A binder for this site on a GIY-YIG domain-containing protein from Bacillales had to satisfy a chemically mixed surface. Hydrophobic side chains lay among charged ones and exposed backbone groups, and burying a polar group without supplying a partner carries a cost. The binder was a nanobody, and both chains are numbered sequentially, not by an antibody scheme. All structures and binding effects here were computed and would need experimental confirmation.

Target sequence: MMIDPHWKLKIEQLANTFMNLTPVEINTLDRYAFPKKGGIYAFTTIDQDECVYVGKSGDLRDRIFDAHLNGKGESSLRDALLGRKKTRKPIPVTTIDELDEYVVDNYSLRFYVIEDITLRGCLEDYLNALLKPVYSVSLSMK

Starting nanobody: EVQLVESGGGLVQAGGSLRLSCVASGITISNSQVAWYRQPPGNERDWVATILEDLTNYADSVKGRFTVSRDNAKNTLYLQMNSLEPEDTATYYCWDHKNSIWGQGTLVTVSS

Predicted starting complex, target first:
Amino acid sequence: MMIDPHWKLKIEQLANTFMNLTPVEINTLDRYAFPKKGGIYAFTTIDQDECVYVGKSGDLRDRIFDAHLNGKGESSLRDALLGRKKTRKPIPVTTIDELDEYVVDNYSLRFYVIEDITLRGCLEDYLNALLKPVYSVSLSMK
Amino acid sequence: EVQLVESGGGLVQAGGSLRLSCVASGITISNSQVAWYRQPPGNERDWVATILEDLTNYADSVKGRFTVSRDNAKNTLYLQMNSLEPEDTATYYCWDHKNSIWGQGTLVTVSS
């Protein structure tokens, strides 16, 4: 059993690129800033840049802006924050308005376009294994 | 007074080339994450290319044809567009990630 060294290098370089992106304040982003492209994204704490969620999507605008930030469709992040999933640290909020405010006030966002479906899936899994984000679904489903 | 001003747009024949410029004032973009977006007529604005330091990323539709670069001394972002196609017709915007600001846009029209 042998690791493909080109694949290993590619994953490691992309992960490093992603982690070195400057996080953006959520309240400054309009909908058009989110690409209608596939990619990966992460929510991190504003004060310490601690990763709390890593995800992927075939359409970053739909997944991040419409679903996670505005509640239009399913959002595993929102479910985890509300304690609707098995999560290590649910937040103590009781309404949707409190949830939306909490996200904007406490987290920053990174996103990066990766249109190759296999690559973004592998990179999401790699980042979840390395960062162990408290709200990511793959970690909370145990 | 923070501004991004795009220029270099115009009418070009398919197969031709253009270079767009985005000049920043009131902020420094030389080491920032900056990007090009475009809005085709009747469609939503969408991402084209990003540069962060020496790292670049491109939409699949423009890979191999477009090159993003910057000139730190001039505080300017460039988009070199080669082998232009009618589908590249759009208003092109630059966007600065750190300050979350847009330029005014420059129109590119590619005729067949």
């Amino acid at each position: 059993m042998m690791i493909d060294p080109h694949w290993k290098l590619k994953i490691e370089q992309l992960a490093n690129t992603f982690m070195n992106l400057t996080p953006v304040e959520i309240n400054t982003l309009d909908r058009y800033a989110f690409p209608k492209k596939g990619g990966i994204y992460a929510f991190t704490t504003i004060d310490q840049d601690e990763c709390v969620y890593v995800g992927k999507s075939g359409d970053l605008r739909d997944r991040i802006f419409d679903a996670h930030l505005n509640g239009k469709g399913e959002s595993s992040l929102r479910d985890a924050l509300l304690g609707r999933k098995k999560t290590r640290k649910p937040i103590p909020v009781t309404t949707i308005d409190e949830l939306d405010e909490y996200v904007v006030d406490n987290y920053s966002l990174r996103f990066y376009v990766i249109e190759d479906i296999t690559l973004r899936g592998c990179l999401e899994d790699y980042l979840n294994a390395l960062l162990k984000p408290v709200y990511s679904v793959s970690l909370s489903m145990k | 007074e923070v501004q991004l001003v795009e220029s270099g747009g115009g009418l070009v024949q398919a197969g031709g080339s253009l270079r767009l410029s985005c000049v920043a004032s009131g902020i420094t973009i030389s080491n920032s994450q900056v990007a090009w977006y475009r809005q085709p007529p009747g469609n939503e604005r969408d991402w084209v290319a990003t540069i962060l330091e020496d790292l670049t990323n491109y939409a699949d539709s423009v890979k191999g044809r477009f090159t993003v670069s910057r000139d730190n001394a001039k505080n300017t972002l460039y988009l070199q567009m080669n082998s232009l196609e009618p589908e590249d017709t759009a208003t092109y915007y630059c966007w600065d990630h750190k300050n979350s600001i847009w330029g005014q846009g420059t129109l590119v029209t590619v005729s067949s």

Each step was compared with the parent, the best design up to that point.

## Step 1: Asn57

Tyrosine in place of the binder's Asn57 severely compromised predicted affinity. In CDR2, the asparagine had packed against target Tyr112 and hydrogen-bonded to the backbone of Val113. The variant could not be docked with confidence, perhaps because a bulky ring could not reproduce that short polar link.

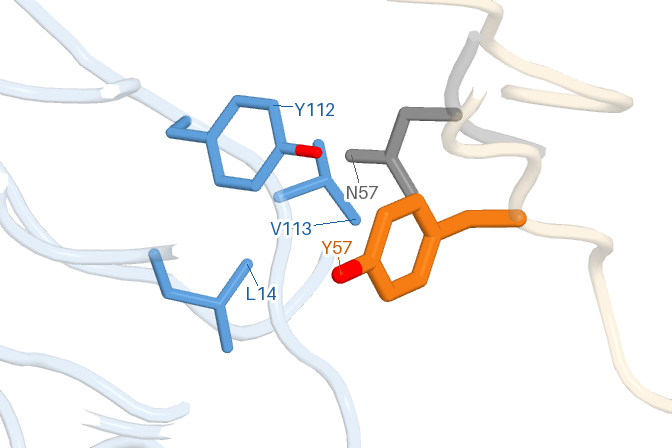
Tyrosine in place of Asn57 near target Leu14, Tyr112 and Val113, with the old side chain gray, the new one orange and target residues blue. In every panel, a dashed line is a polar contact in that particular model; the discussion ignores those that don't recur across predictions.

## Step 2: Leu55, Tyr58 and Ser100

For glutamate in place of Leu55, serine in place of Tyr58 and asparagine in place of Ser100, the model indicated greatly impaired binding. Leu55 had rested on target Thr17, Tyr58 had grazed Glu115, and Ser100 had packed against Thr28 and bonded to its backbone. No reliable pose emerged, and no single swap could be blamed.

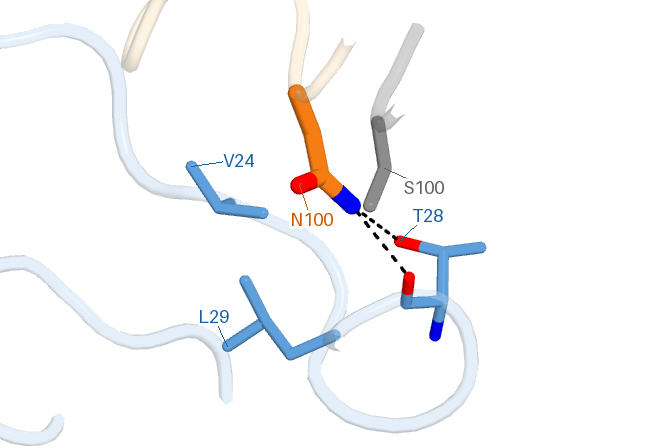
Asparagine in place of Ser100, with target Val24, Thr28 and Leu29.

## Step 3: Asn57

Versus the parent, isoleucine in place of Asn57 was predicted to bind far worse. The complex became uncertain, plausibly because a hydrocarbon side chain could not supply the hydrogen bond to target Val113.

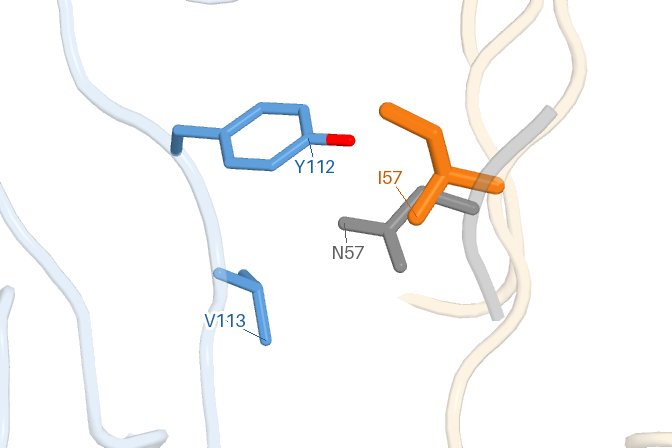
Isoleucine in place of Asn57, with target Tyr112 and Val113.

## Step 4: Tyr58

The computed verdict on phenylalanine in place of Tyr58 was essentially unchanged binding. Either ring only brushed target Glu115, so the hydroxyl appeared dispensable. The parent kept its tyrosine.

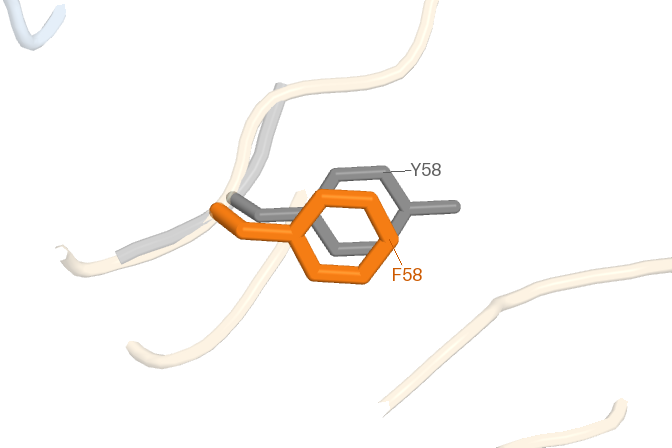
Phenylalanine in place of Tyr58, with no target residue close enough to draw.

## Step 5: Asn57

Leucine in place of Asn57 sharply lowered predicted affinity, leaving no dependable pose. Leucine is close to asparagine in size and shape, which suggested that filling the space beside target Tyr112 and Val113 was insufficient without the amide.

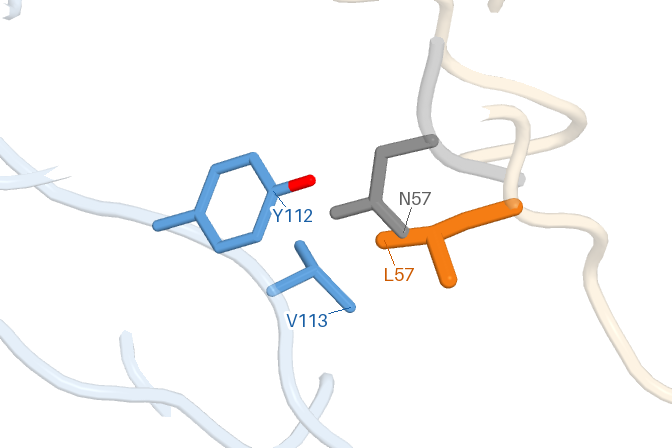
Leucine in place of Asn57, with target Tyr112 and Val113.

## Step 6: Ser32, Asn57 and Ser100

With asparagine in place of Ser32, threonine in place of Asn57 and asparagine in place of Ser100, modelled binding was badly impaired. Position 32 stayed out of steady contact. Thr57 still packed against target Tyr112 but lost the bond to Val113, while Asn100 kept the bond to Thr28 but lost the packing. New contacts with target Thr17, Lys37 and Tyr112 formed elsewhere as packing on Leu29 and Glu115 lapsed. The missing Val113 bond fitted the earlier results, although it was not isolated here.

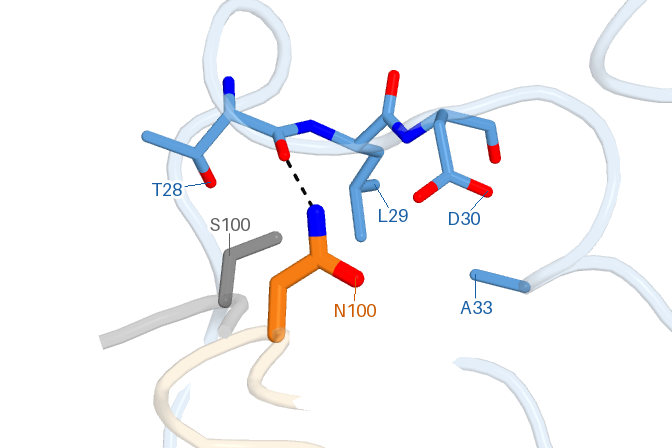
Asparagine in place of Ser100, with target Thr28, Leu29, Asp30 and Ala33.

## Step 7: Asn57

Against the parent, glutamine in place of Asn57 was expected to bind much worse. The amide survived, one methylene farther out, yet no trustworthy pose was found. Bonding to the target's Val113 backbone evidently depended on reach as well as chemistry.

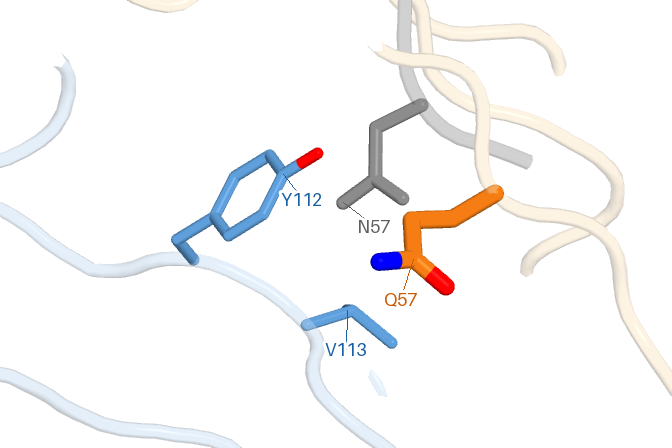
Glutamine in place of Asn57, with target Tyr112 and Val113.

## Step 8: Gln33

The prediction for phenylalanine in place of Gln33 was greatly reduced binding. This CDR1 glutamine had only skimmed target Leu21, so its contacts did not explain why the variant lacked a credible pose.

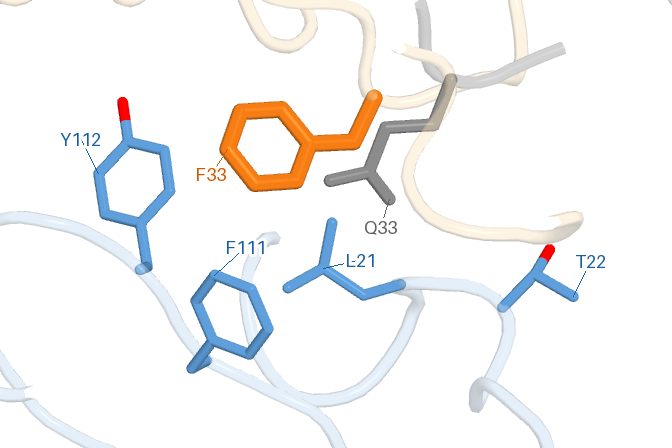
Phenylalanine in place of Gln33, with target Leu21, Thr22, Phe111 and Tyr112.

## Step 9: Leu52

Lysine in place of Leu52 heavily compromised computed affinity. The CDR2 leucine had packed against target Leu21, and the variant could not be placed reliably. A charged side chain was probably ill suited to that hydrophobic contact.

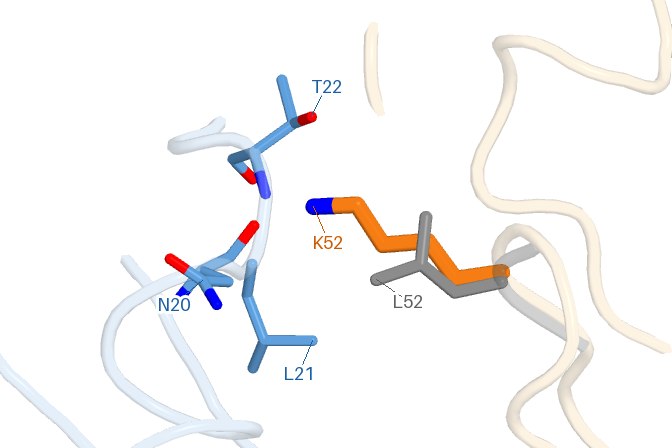
Lysine in place of Leu52, overlaid on the parent's pose, with target Asn20, Leu21 and Thr22.

## Step 10: Ser32

For aspartate in place of Ser32, the model indicated improved binding. Neither residue touched the target steadily, so direct contacts did not account for the gain. Asp32 was carried forward in the new parent.

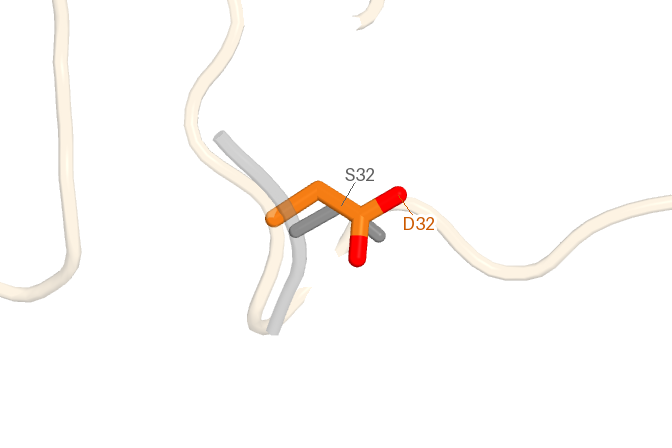
Aspartate in place of Ser32, with no target residue close enough to draw.

## Step 11: Gln33

Versus the new parent, valine in place of Gln33 was predicted to bind far worse. The slight contact with target Leu21 again gave way to an uncertain complex. Since both a large and a small hydrophobic residue had fared poorly, glutamine's polarity may have mattered.

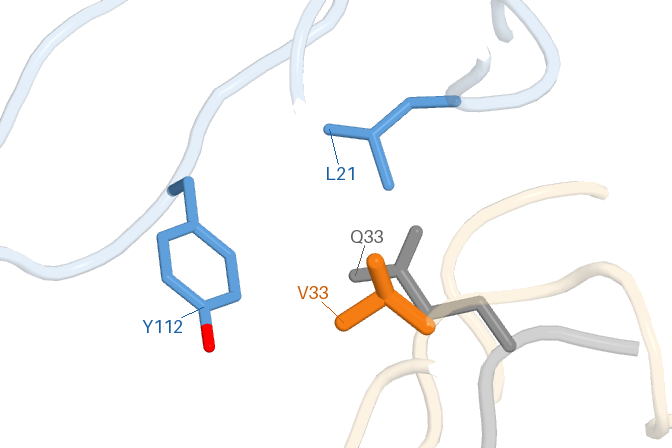
Valine in place of Gln33, with target Leu21 and Tyr112.

## Step 12: Leu55, Asn57 and His97

The computed verdict on lysine in place of Leu55, aspartate in place of Asn57 and aspartate in place of His97 was much reduced binding, without a convincing pose. The swaps put charges where the binder had met uncharged groups: target Thr17, Tyr112 and Val113 in CDR2, and Thr22 and Val24 at His97 in CDR3. Aspartate also cannot normally donate a hydrogen bond as asparagine can, but the three effects were inseparable.

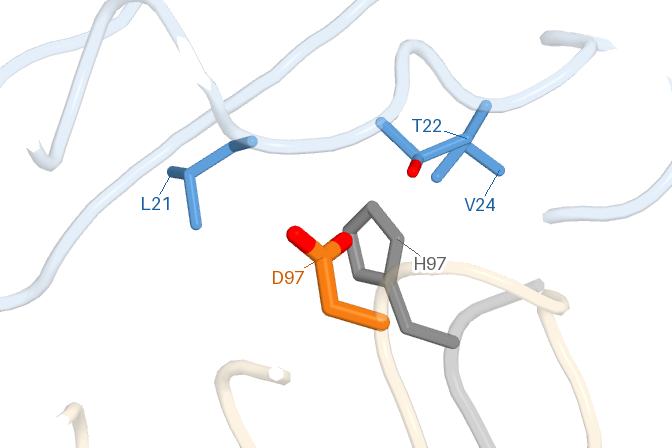
Aspartate in place of His97, with target Leu21, Thr22 and Val24.

## Step 13: Leu52, Tyr58 and Ser100

Valine in place of Leu52, histidine in place of Tyr58 and tryptophan in place of Ser100 together boosted predicted affinity. Ser100 had reached only target Thr28, whereas the tryptophan packed against Val24, Leu29, Ala33, Phe34 and Phe111 and hydrogen-bonded to Asp30. An indole suited this patch, offering a broad nonpolar face and an NH donor. Val52 packed against target Thr17 and Leu21, where this parent's leucine had only grazed Leu21, and His58 remained peripheral.

Elsewhere, binder Asp32 gained a hydrogen bond to target Thr22, Gln33 bonded to the Phe111 backbone, and Trp47 reached Lys37. Binder Trp95 and His97 lost their packing on Leu29 and Thr22, respectively. Trp100 showed the largest change in contacts, but the gain belonged to the three swaps jointly, and all were carried forward.

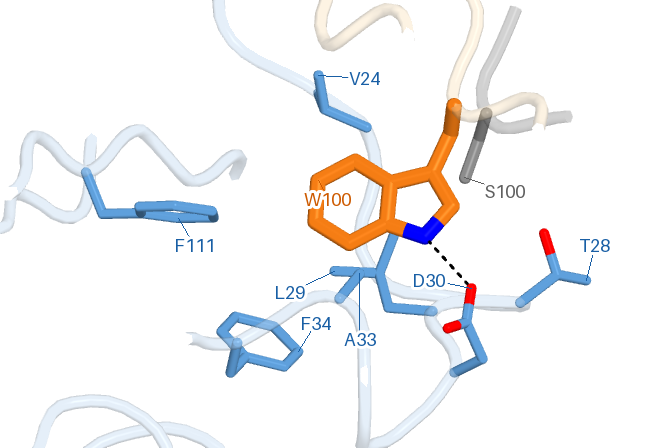
Tryptophan in place of Ser100, with target Val24, Thr28, Leu29, Asp30, Ala33, Phe34 and Phe111.

## Step 14: Asn57, Lys98 and Trp100

With lysine in place of Asn57, arginine in place of Lys98 and tyrosine in place of Trp100, modelled binding was severely impaired. Lys98 had packed against target Thr22, and the other two had held the Val113 backbone and the hydrophobic patch. No pose was reliable; the loss of Asn57 alone might have sufficed.

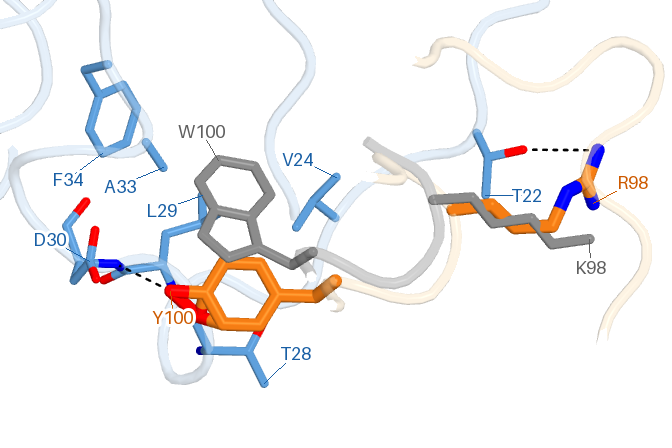
Tyrosine in place of Trp100 and arginine in place of Lys98, with target Thr22, Val24, Leu29, Asp30 and Phe34.

## Step 15: Asp32, Leu55 and Ala59

Relative to the parent, tyrosine in place of Asp32, isoleucine in place of Leu55 and isoleucine in place of Ala59 were expected to bind far worse. Asp32 had packed against target Leu21 and Thr22 and bonded to the latter's side chain and backbone, whereas tyrosine merely brushed Thr22. Ile55 loosened the contact with Thr17. Ile59 gained packing on target Lys37, but binder Trp47 lost its own, and Gln33 and Lys98 let go of Phe111 and Thr22. The added bulk apparently did not compensate for the lost contacts.

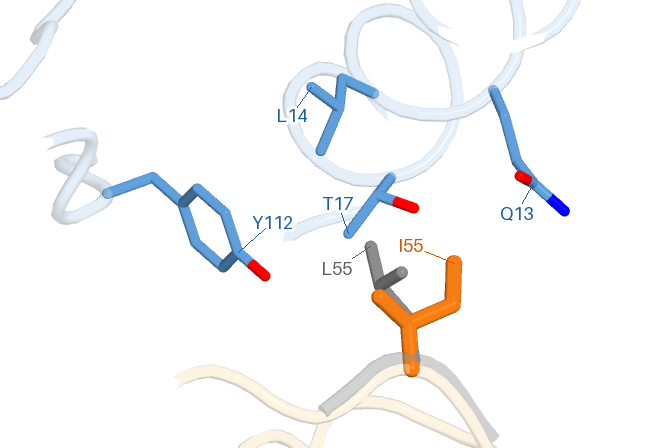
Isoleucine in place of Leu55, with target Gln13, Leu14, Thr17 and Tyr112.

## Step 16: Leu55, His97 and Trp100

The prediction for isoleucine in place of Leu55, glutamate in place of His97 and tyrosine in place of Trp100 was greatly reduced binding. Ile55 still packed against target Thr17. Glu97 retained Val24 but lost histidine's bond to the Thr22 backbone and its packing on Arg110. Tyr100 met Val24, Thr28 and the Glu25 backbone, abandoning Asp30 and most of the hydrophobic patch. Binder Asp32 and Gln33 each lost a hydrogen bond too. The CDR3 swaps were the likelier causes, though neither was tested alone.

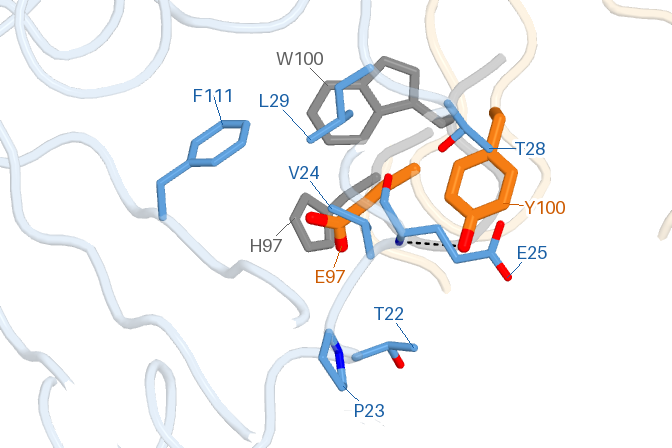
Tyrosine in place of Trp100 and glutamate in place of His97, with target Thr22, Val24, Glu25, Thr28, Leu29 and Phe111.

The best design overall came from step 13 and carried Asp32, Val52, His58 and Trp100. Its interface was modelled with confidence, and it was predicted to bind far better than the starting nanobody.

Final nanobody: EVQLVESGGGLVQAGGSLRLSCVASGITISNDQVAWYRQPPGNERDWVATIVEDLTNHADSVKGRFTVSRDNAKNTLYLQMNSLEPEDTATYYCWDHKNWIWGQGTLVTVSS

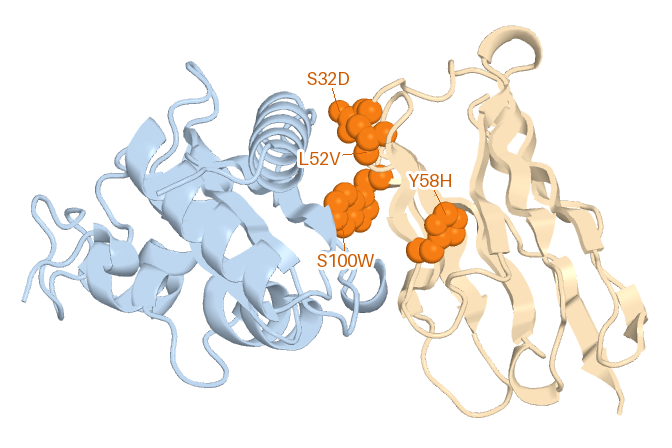
The final complex, with the target pale blue, the binder pale orange and the side chains that differ from the start as orange spheres.

Taken together, the predictions favored precisely placed polar groups alongside well-fitted hydrophobic ones. The clearest preference was for binder Asn57 against the target's Val113 backbone, followed by Gln33, which came to bond to the Phe111 backbone. Asp32 and His97 held target Thr22. The best design also placed tryptophan at position 100, on the patch around Leu29 and Phe111, and aliphatic residues at 52 and 55, against Thr17 and Leu21. Position 58 appeared tolerant of different aromatic rings.

The framework supplied contacts that were never varied. Binder Glu44 and Asp46 formed salt bridges with target Arg31, Lys37 and Arg61, while Tyr37, Trp47 and Trp102 packed along the stretch from target Tyr32 to Lys37. The predictions argued against replacing Asn57, making position 33 hydrophobic or putting lysine at 52. Less directly, since these swaps came in combinations, they disfavored charge at 55, acids at 97 and tyrosine at 32 or 100.